# Side-chain swaps in an antibody Fv modelled against a Deinococcus antibiotic biosynthesis monooxygenase

The starting design is an antibody Fv that sits across a largely helical surface of an antibiotic biosynthesis monooxygenase from Deinococcus. All structures and binding changes described here are computational predictions, not experimental observations.

Target sequence: MILSHGTLTFPAAPLDTARSMMRDLAAQTRTEPGCLLYQVSENLETPGGFIISEQWESMDAMQVHLNQPEVGELVEKVKGMGVNDLSITAWSAGEATKIM

Starting design: VH: EVQLQESGPSLVKPSQTLSLTCSVTGDTNLLTRYSWIRKFPGNKLEYMGYIFYSGYINYHPSLKSRISITRDTSKNQYYLQLNSVTTEDTATYYCASSFGSVWGAGTTVTVSS VL: DIVLTQSPATLSVTPGDSVSLSCRASQSVNRFLHWYQQKSHESPRLLIKYGSERHSGIPSRFSGSGSGTDFTLSINSVETEDFGMYFCQQSRSGVLTFGGGTKLEIK

The predicted pose of the binder on its target:
């Protein structure tokens, strides 16, 4: 299983366009084969900051996601909205342990 | 807007390394990926691999043992190396951005002795 | 590899005709099938993504349909600038593949 953490910051307000775009991305990505979780949240301590939490069945599934034209188009669009800090990191996860 | 231009030799001998450069101009602040794609005689297209601005790379498995894609972000250049070429590698080579929405004009490479 | 088979290999038409180009996948690609156009002496350009979504700036006479293994690109009332090669491409697998192409030519 692959866990992924992404962060990006939209510097300009109002954020309605950013929210709508990120919501649509999440909804669409959840329909992709091998997507187990795709959540977008706003960072309470960073105005305009968004956090992306992802789970994929495999690196192959995440690779298929990264191959989609929509991902490339999104990256260009967020840069056009002033985002210059987009960062996404993925890890190969070991066994899951439920803590709560 | 973003423009892409391929450059490199038009003739390479078998067993040598093919080296090509993709030069990017225009708005270069975009965090996108850059791809290499080739078109064989007979109009067949092959997706060779790509590199993200972050440096993350993906190669077509059939080429993995002899392909290298690298970058120099200070020059906005992306590079293709294909080792141990044969006549089967004769093709027009394109670089492309944004999942193929912007392509270079292509450069034709002939592998011949 | 997922094999994409395009038919016909060549389609000869008169401007004003409406045409359909076929792409069949060797296994399901879900909605992850895209269409490219390449005119003579030009670079390929993206026409349709995800089976049916027109890329920005593409004329409404181009439309796509299908999912799974059978996909169709339709051109309603072909214009003279539409002649050239048309390729389908799948992004369902980590190994991206193109179809062999359909040549649209003037009759």
């Amino acid at each position: 299983m692959i866990l992924s953490h992404g962060t990006l910051t939209f510097p300009a307000a109002p954020l309605d366009t950013a929210r709508s775009m990120m919501r649509d991305l999440a909804a669409q990505t959840r329909t992709e084969p091998g997507c187990l979780l795709y959540q977008v949240s706003e960072n309470l301590e960073t105005p305009g900051g968004f956090i992306i939490s992802e789970q994929w069945e495999s690196m192959d599934a995440m690779q298929v996601h990264l191959n989609q034209p929509e991902v490339g188009e999104l990256v260009e669009k967020v840069k056009g909205m002033g985002v210059n800090d987009l960062s996404i990191t993925a890890w190969s996860a070991g066994e899951a342990t439920k803590i709560m | 807007e973003v423009q892409l231009q391929e450059s490199g030799p038009s003739l390479v001998k078998p067993s040598q390394t093919l080296s090509l450069t993709c030069s990017v101009t225009g708005d270069t602040n975009l965090l996108t990926r850059y791809s290499w794609i080739r078109k064989f005689p007979g109009n067949k297209l092959e997706y060779m691999g790509y590199i993200f601005y972050s440096g993350y790379i993906n190669y077509h498995p059939s080429l993995k043992s002899r392909i290298s894609i690298t970058r120099d972000t200070s020059k906005n250049q992306y590079y293709l190396q294909l080792n141990s070429v044969t006549t089967e590698d004769t093709a027009t080579y394109y670089c492309a951005s944004s999942f193929g929405s912007v392509w270079g004009a292509g450069t034709t490479v002939t592998v011949s002795s | 590899d997922i094999v994409l088979t395009q038919s016909p290999a060549t389609l000869s038409v008169t401007p004003g005709d409406s045409v359909s180009l076929s792409c069949r996948a060797s296994q399901s690609v879900n909605r992850f099938l895209h269409w490219y156009q390449q005119k003579s002496h030009e670079s390929p350009r993206l026409l349709i993504k995800y089976g049916s979504e027109r890329h920005s700036g593409i004329p409404s006479r181009f439309s796509g349909s299908g999912s799974g293994t059978d996909f169709t690109l339709s051109i309603n009332s072909v214009e003279t600038e539409d002649f050239g090669m048309y390729f389908c491409q799948q992004s369902r697998s980590g190994v991206l593949t193109f179809g062999g192409g359909t040549k649209l030519e003037i009759k």

Binder residues carry the prefix H: (heavy chain) or L: (light chain), and target residues have none. Numbering is sequential along each chain and follows no antibody scheme. Each mutant is compared with the parent sequence, the best design up to that point.

The heavy chain initially meets M59, Q63, L66 and N67 through H:R33, H:Y50, H:F52 and H:Y56, while H:N29 and H:L30 reach K79 and E76, respectively. H:F99 lies against N67, Q68 and P69. In the light chain, L:F32, L:Y50 and L:S91 surround Q68, and the framework residue L:K49 forms a salt bridge with E73.

## L:F32->Y

Introducing L:F32->Y gives a predicted improvement in binding. The CDR-L1 phenylalanine packs against E32, P33 and Q68, and tyrosine keeps the latter two contacts. The contacts alone do not explain the gain, although a hydroxyl-bearing ring may suit this partly polar surface. The mutant becomes the parent sequence.

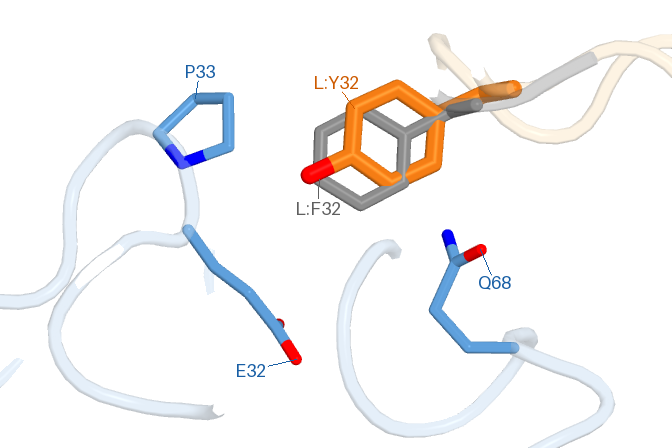
L:F32->Y beside E32, P33 and Q68, with the old side chain in gray, the new one in orange and target residues in blue. These views use one predicted model apiece and draw its polar contacts as dashes; the text follows the consensus of the predictions, so the two can differ.

## L:Y32->L + L:Y50->R + L:E53->R

For L:Y32->L + L:Y50->R + L:E53->R, the prediction is, in short, much worse. In the parent, L:Y32 rests on P33 and Q68, while L:Y50 in CDR-L2 covers Q68 to E70 and hydrogen-bonds to Q68 and the E70 backbone. The mutant cannot be placed reliably on the target. Arginine could relieve the repulsion between L:E53 and E70, but losing both rings may outweigh any such benefit. The parent is retained.

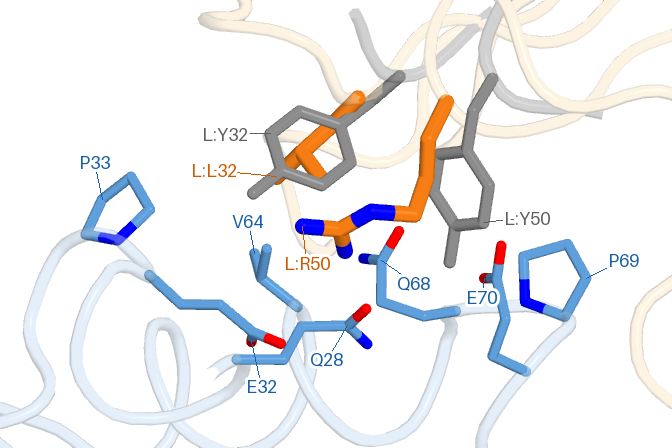
L:Y50->R and L:Y32->L near Q28, E32, P33 and Q68 to E70.

## L:Y32->M + L:Y50->W + L:S91->Y

In the L:Y32->M + L:Y50->W + L:S91->Y mutant, the modelled interaction is greatly weakened. All three original residues touch Q68, with L:S91 in CDR-L3 hydrogen-bonding through both backbone and side chain. Larger rings at L:50 and L:91 could crowd this glutamine, but the binding mode is too uncertain to tell. The swaps are discarded.

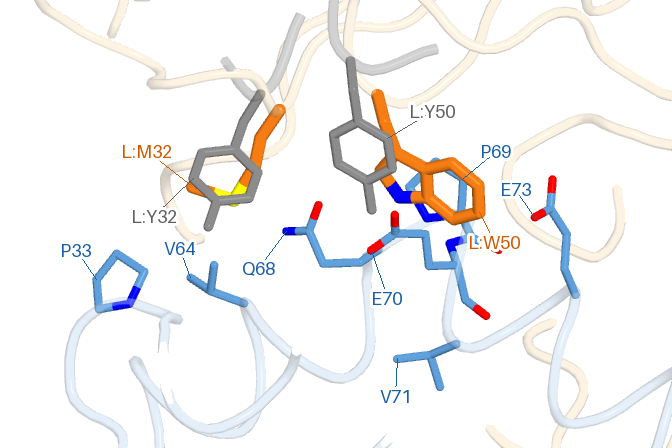
L:Y50->W and L:Y32->M near P33, Q68, P69 and E70, with the mutant laid onto the parent's pose.

## L:Y50->V + L:S91->R

Combining L:Y50->V + L:S91->R produces a steep decline in predicted binding. Valine lacks the reach and hydroxyl that tyrosine offers to Q68 and E70, and arginine is much longer than the serine that bonds to Q68. Either could disturb the fit, and no dependable arrangement of the complex emerges. The parent stands.

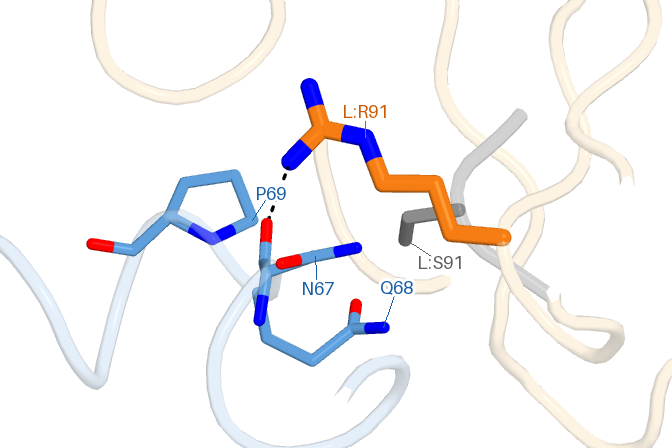
L:S91->R beside N67, Q68 and P69.

## H:L30->F

In a word, the computed result for H:L30->F is worse. In this parent the CDR-H1 leucine makes no persistent target contact, whereas phenylalanine reaches L86. H:R33 and H:Y50 gain packing on N67, and H:F99 on L66, but L:Y50 loses its hydrogen bond to Q68. The added packing may not repay that loss, and the swap is not carried forward.

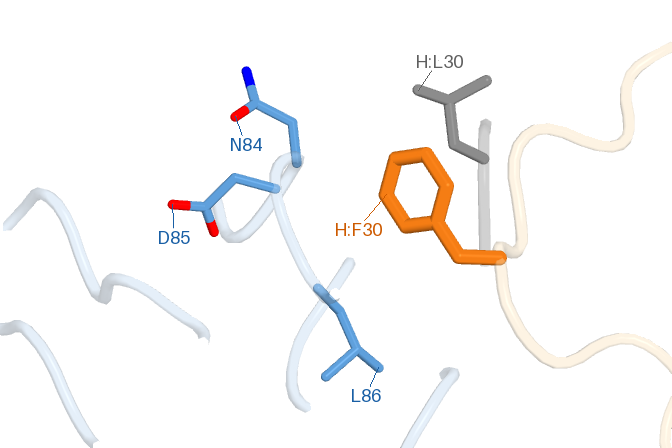
H:L30->F beside N84, D85 and L86.

## H:R33->Q + H:F99->P + L:G94->L

In the H:R33->Q + H:F99->P + L:G94->L mutant, the interaction is predicted to strengthen. Glycine at L:94 in CDR-L3 only grazes V64 and N67, while leucine packs along a helix at D60, Q63 and V64. In CDR-H3, proline trades the phenylalanine's contacts with V71 and G72 for G72 and E73. Glutamine at H:33 gives up the arginine's hydrogen bond to N67 and scarcely meets that residue.

The binder also shifts. H:Y50 gains packing on N67 and L:R31 on Q28, while H:Y56 leaves M59 and L:Y50 loses its Q68 hydrogen bond and P69 packing. Filling the space beside V64 plausibly helps, but the contributions are not separated. All three swaps enter the parent sequence.

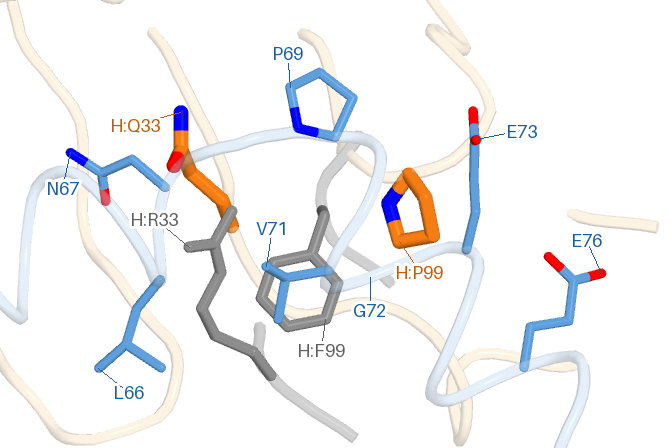
H:F99->P and H:R33->Q near N67, P69, V71, G72 and E73.

## L:R31->Y + L:R92->K + L:L94->V

Introducing L:R31->Y + L:R92->K + L:L94->V brings a large drop in predicted binding. L:R31 packs on Q28 and forms a salt bridge with E70, but the uncharged tyrosine finds no stable partner. Lysine at L:92 only brushes P33, where arginine packs, and the shorter valine at L:94 loses V64. A new hydrogen bond from H:Y56 to D60 apparently cannot offset these losses. The parent is kept.

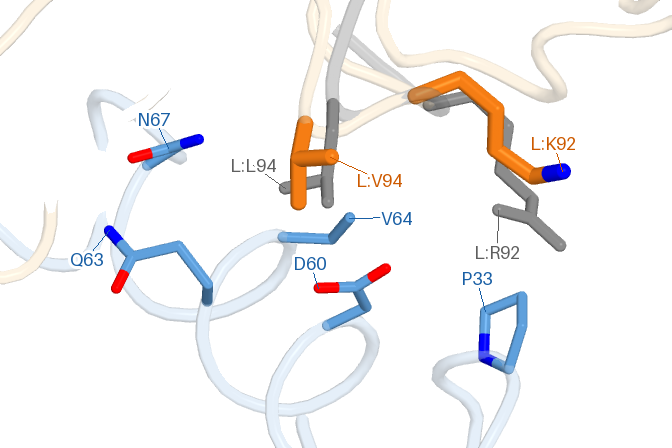
L:L94->V and L:R92->K near P33, D60, Q63, V64 and N67.

## L:Y32->T + L:Y50->L

The predicted verdict on L:Y32->T + L:Y50->L is much worse. L:Y32 now packs on Q68, and L:Y50 lies against E70 and bonds to its backbone. Neither replacement offers a flat aromatic face, and leucine has no hydrogen-bonding side chain. These losses may be why the mutant has no well-defined placement. Both tyrosines stay.

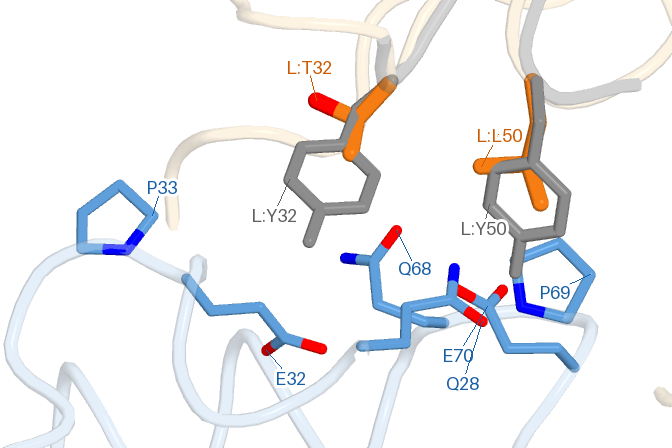
L:Y50->L and L:Y32->T near E32, P33, Q68, P69 and E70.

## H:Q33->K + L:Y50->W

In the H:Q33->K + L:Y50->W mutant, the computed interaction is much weaker. Lysine turns a marginal contact with N67 into a hydrogen bond. Tryptophan packs on Q28, Q68 and E70 and hydrogen-bonds to E70, although the tyrosine's bond to the backbone is gone. Meanwhile L:R31 loses both Q28 and its E70 salt bridge, and H:P99 leaves E73. The larger ring may displace the arginine from these shared partners, which would make its own contacts costly. Neither swap is adopted.

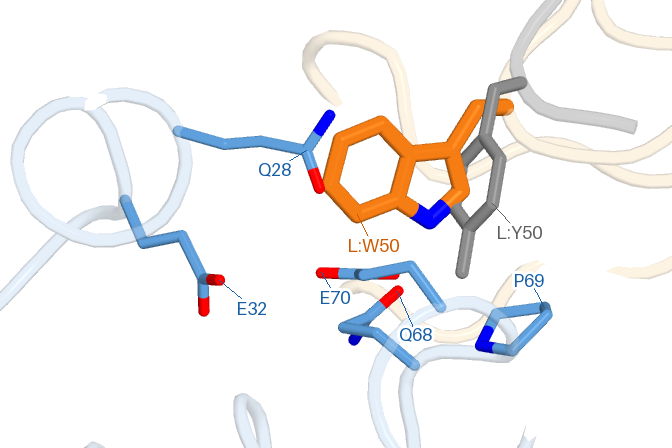
L:Y50->W beside Q28, E32, Q68, P69 and E70.

## H:F52->L + L:K49->N + L:Y50->K

Making H:F52->L + L:K49->N + L:Y50->K leads to a sharp decline in predicted binding. The swaps remove the CDR-H2 ring on L66, the charge paired with E73 and the tyrosine on E70. Lysine at L:50 could in principle complement E70, but the mutant's position is too uncertain to support that pairing or single out a cause. The parent is unchanged.

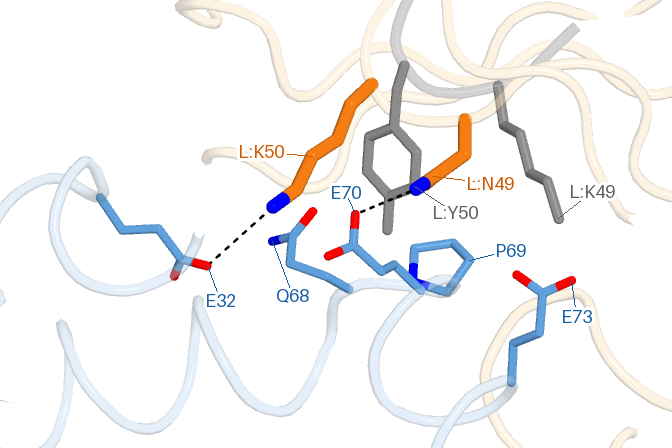
L:Y50->K and L:K49->N near Q68, P69, E70 and E73.

## L:Y32->F

The reversion L:Y32->F is best summed up as worse in the model. Phenylalanine touches E32, P33 and Q68, where tyrosine packs only on Q68, and H:P99 loses E73. Tyrosine is thus preferred in two backgrounds despite its narrower contacts, which leave the hydroxyl's role unexplained. L:Y32 is retained.

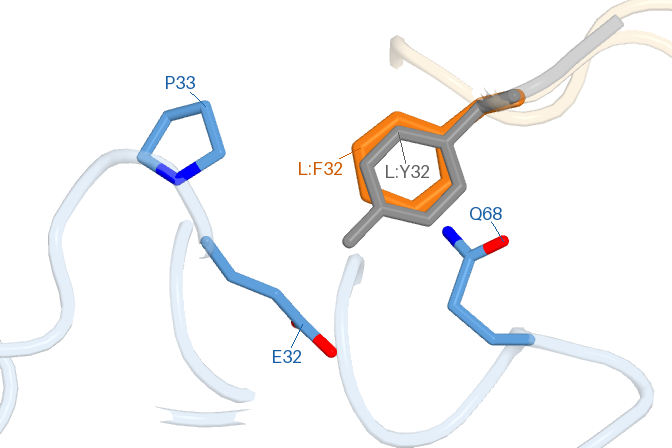
L:Y32->F beside E32, P33 and Q68.

## L:L94->M

In the L:L94->M mutant, the predicted interaction is substantially weakened. Methionine keeps D60 and Q63 but loses V64. Elsewhere, H:Q33 gains a hydrogen bond to N67, H:Y56 reaches M59 and L:K49 reaches P69, while H:P99 leaves E73 and L:R31 leaves Q28. Since the valine mutant also misses V64, leucine's combination of length and branching probably fits this helix best. Leucine stays.

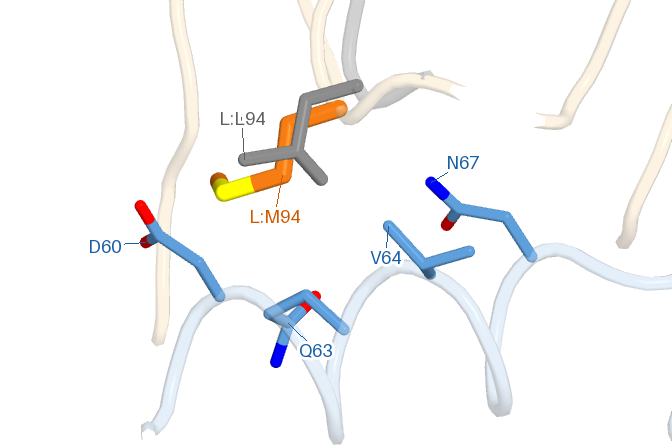
L:L94->M beside D60, Q63, V64 and N67.

## L:Y32->Q

Introducing L:Y32->Q causes a large fall in computed binding. Glutamine still packs on Q68, but the neighbouring L:R31 loses Q28. Polarity alone is evidently insufficient, and the rigid ring may help organize CDR-L1 against the target. The parent is kept.

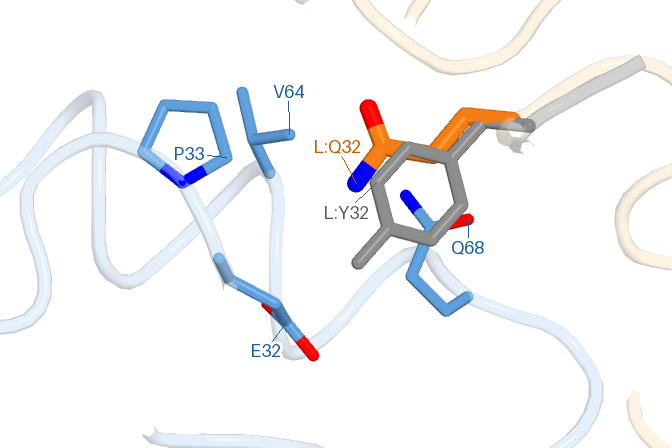
L:Y32->Q beside E32, P33, V64 and Q68.

## H:L30->F + H:T32->Y

Put briefly, H:L30->F + H:T32->Y is predicted to be much better. Leucine at H:30 touches E76 and K79 in this parent, whereas phenylalanine spreads across V75, K79 and the loop from V83 to L86. Threonine at H:32 has no lasting contact, but tyrosine packs on G72 and V75 and hydrogen-bonds to the G72 backbone, which the absence of a side chain leaves accessible. H:D27 gains a salt bridge and a backbone hydrogen bond with K79, and H:Q33 bonds to N67, although H:P99 leaves E73.

H:L30->F alone is unfavorable in the earlier parent, so the ring may need H:Y32, the shifted pose or both to settle here. Both swaps join the parent sequence.

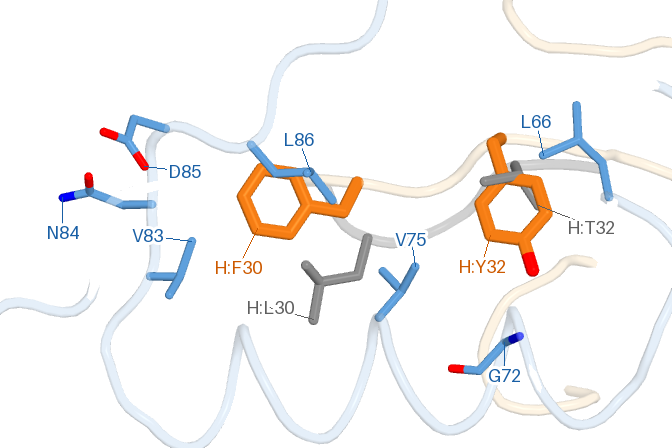
H:L30->F and H:T32->Y near G72, V75 and V83 to L86, with the previous binder laid onto the new pose.

## H:G100->D

In the H:G100->D mutant, the modelled interaction is greatly weakened. The CDR-H3 glycine just grazes E76, and aspartate makes no consistent contact. H:P99 gains P69 and E73, but H:D27 loses both links to K79 and H:F30 loses V75. Repulsion from E76, or the loss of glycine's backbone freedom, may unseat the heavy chain. The swap is discarded.

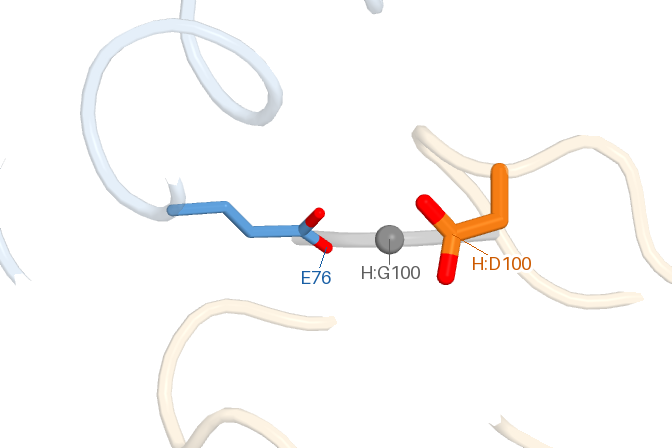
H:G100->D beside E76.

## The final design and the target's preferences

The best design carries H:L30->F + H:T32->Y + H:R33->Q + H:F99->P + L:F32->Y + L:G94->L. It is predicted to bind much better than the starting design, with a confidently modelled interface.

Final design: VH: EVQLQESGPSLVKPSQTLSLTCSVTGDTNFLYQYSWIRKFPGNKLEYMGYIFYSGYINYHPSLKSRISITRDTSKNQYYLQLNSVTTEDTATYYCASSPGSVWGAGTTVTVSS VL: DIVLTQSPATLSVTPGDSVSLSCRASQSVNRYLHWYQQKSHESPRLLIKYGSERHSGIPSRFSGSGSGTDFTLSINSVETEDFGMYFCQQSRSLVLTFGGGTKLEIK

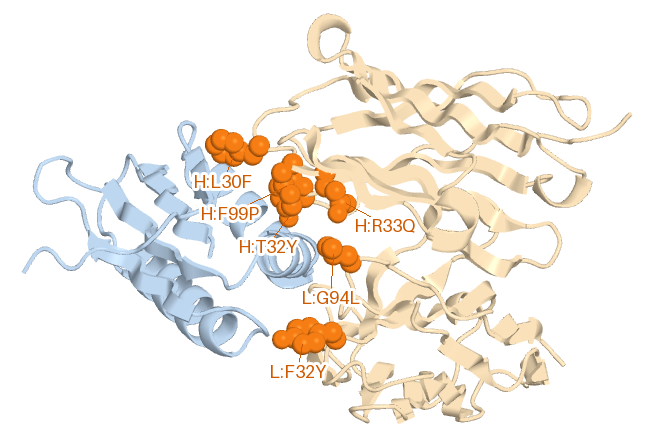
The whole final complex, with the target in pale blue, the binder in pale orange and side chains that differ from the start as orange spheres.

The predictions favor a tyrosine at L:32 against P33 and Q68, and a leucine at L:94 that reaches V64. Around Q68 to E70, they favor keeping tyrosine at L:50 and a small hydrogen-bonding serine at L:91, although these positions are only ever changed alongside others. Positive side chains at L:31 and L:49 complement E70 and E73.

On the heavy chain, the favored arrangement pairs aromatic rings at H:30 and H:32 over G72, V75 and the V83 to L86 loop, with H:D27 holding K79. Compact H:P99 and H:G100 lie beside the same helix, H:Q33 and H:Y50 hydrogen-bond to N67, and H:F52 and H:Y56 cover Q63 and L66.

The predictions argue against removing the ring at L:32, substituting methionine at L:94, placing an acid at H:100 near E76, or gaining local contacts at the expense of the salt bridges to E70 and K79.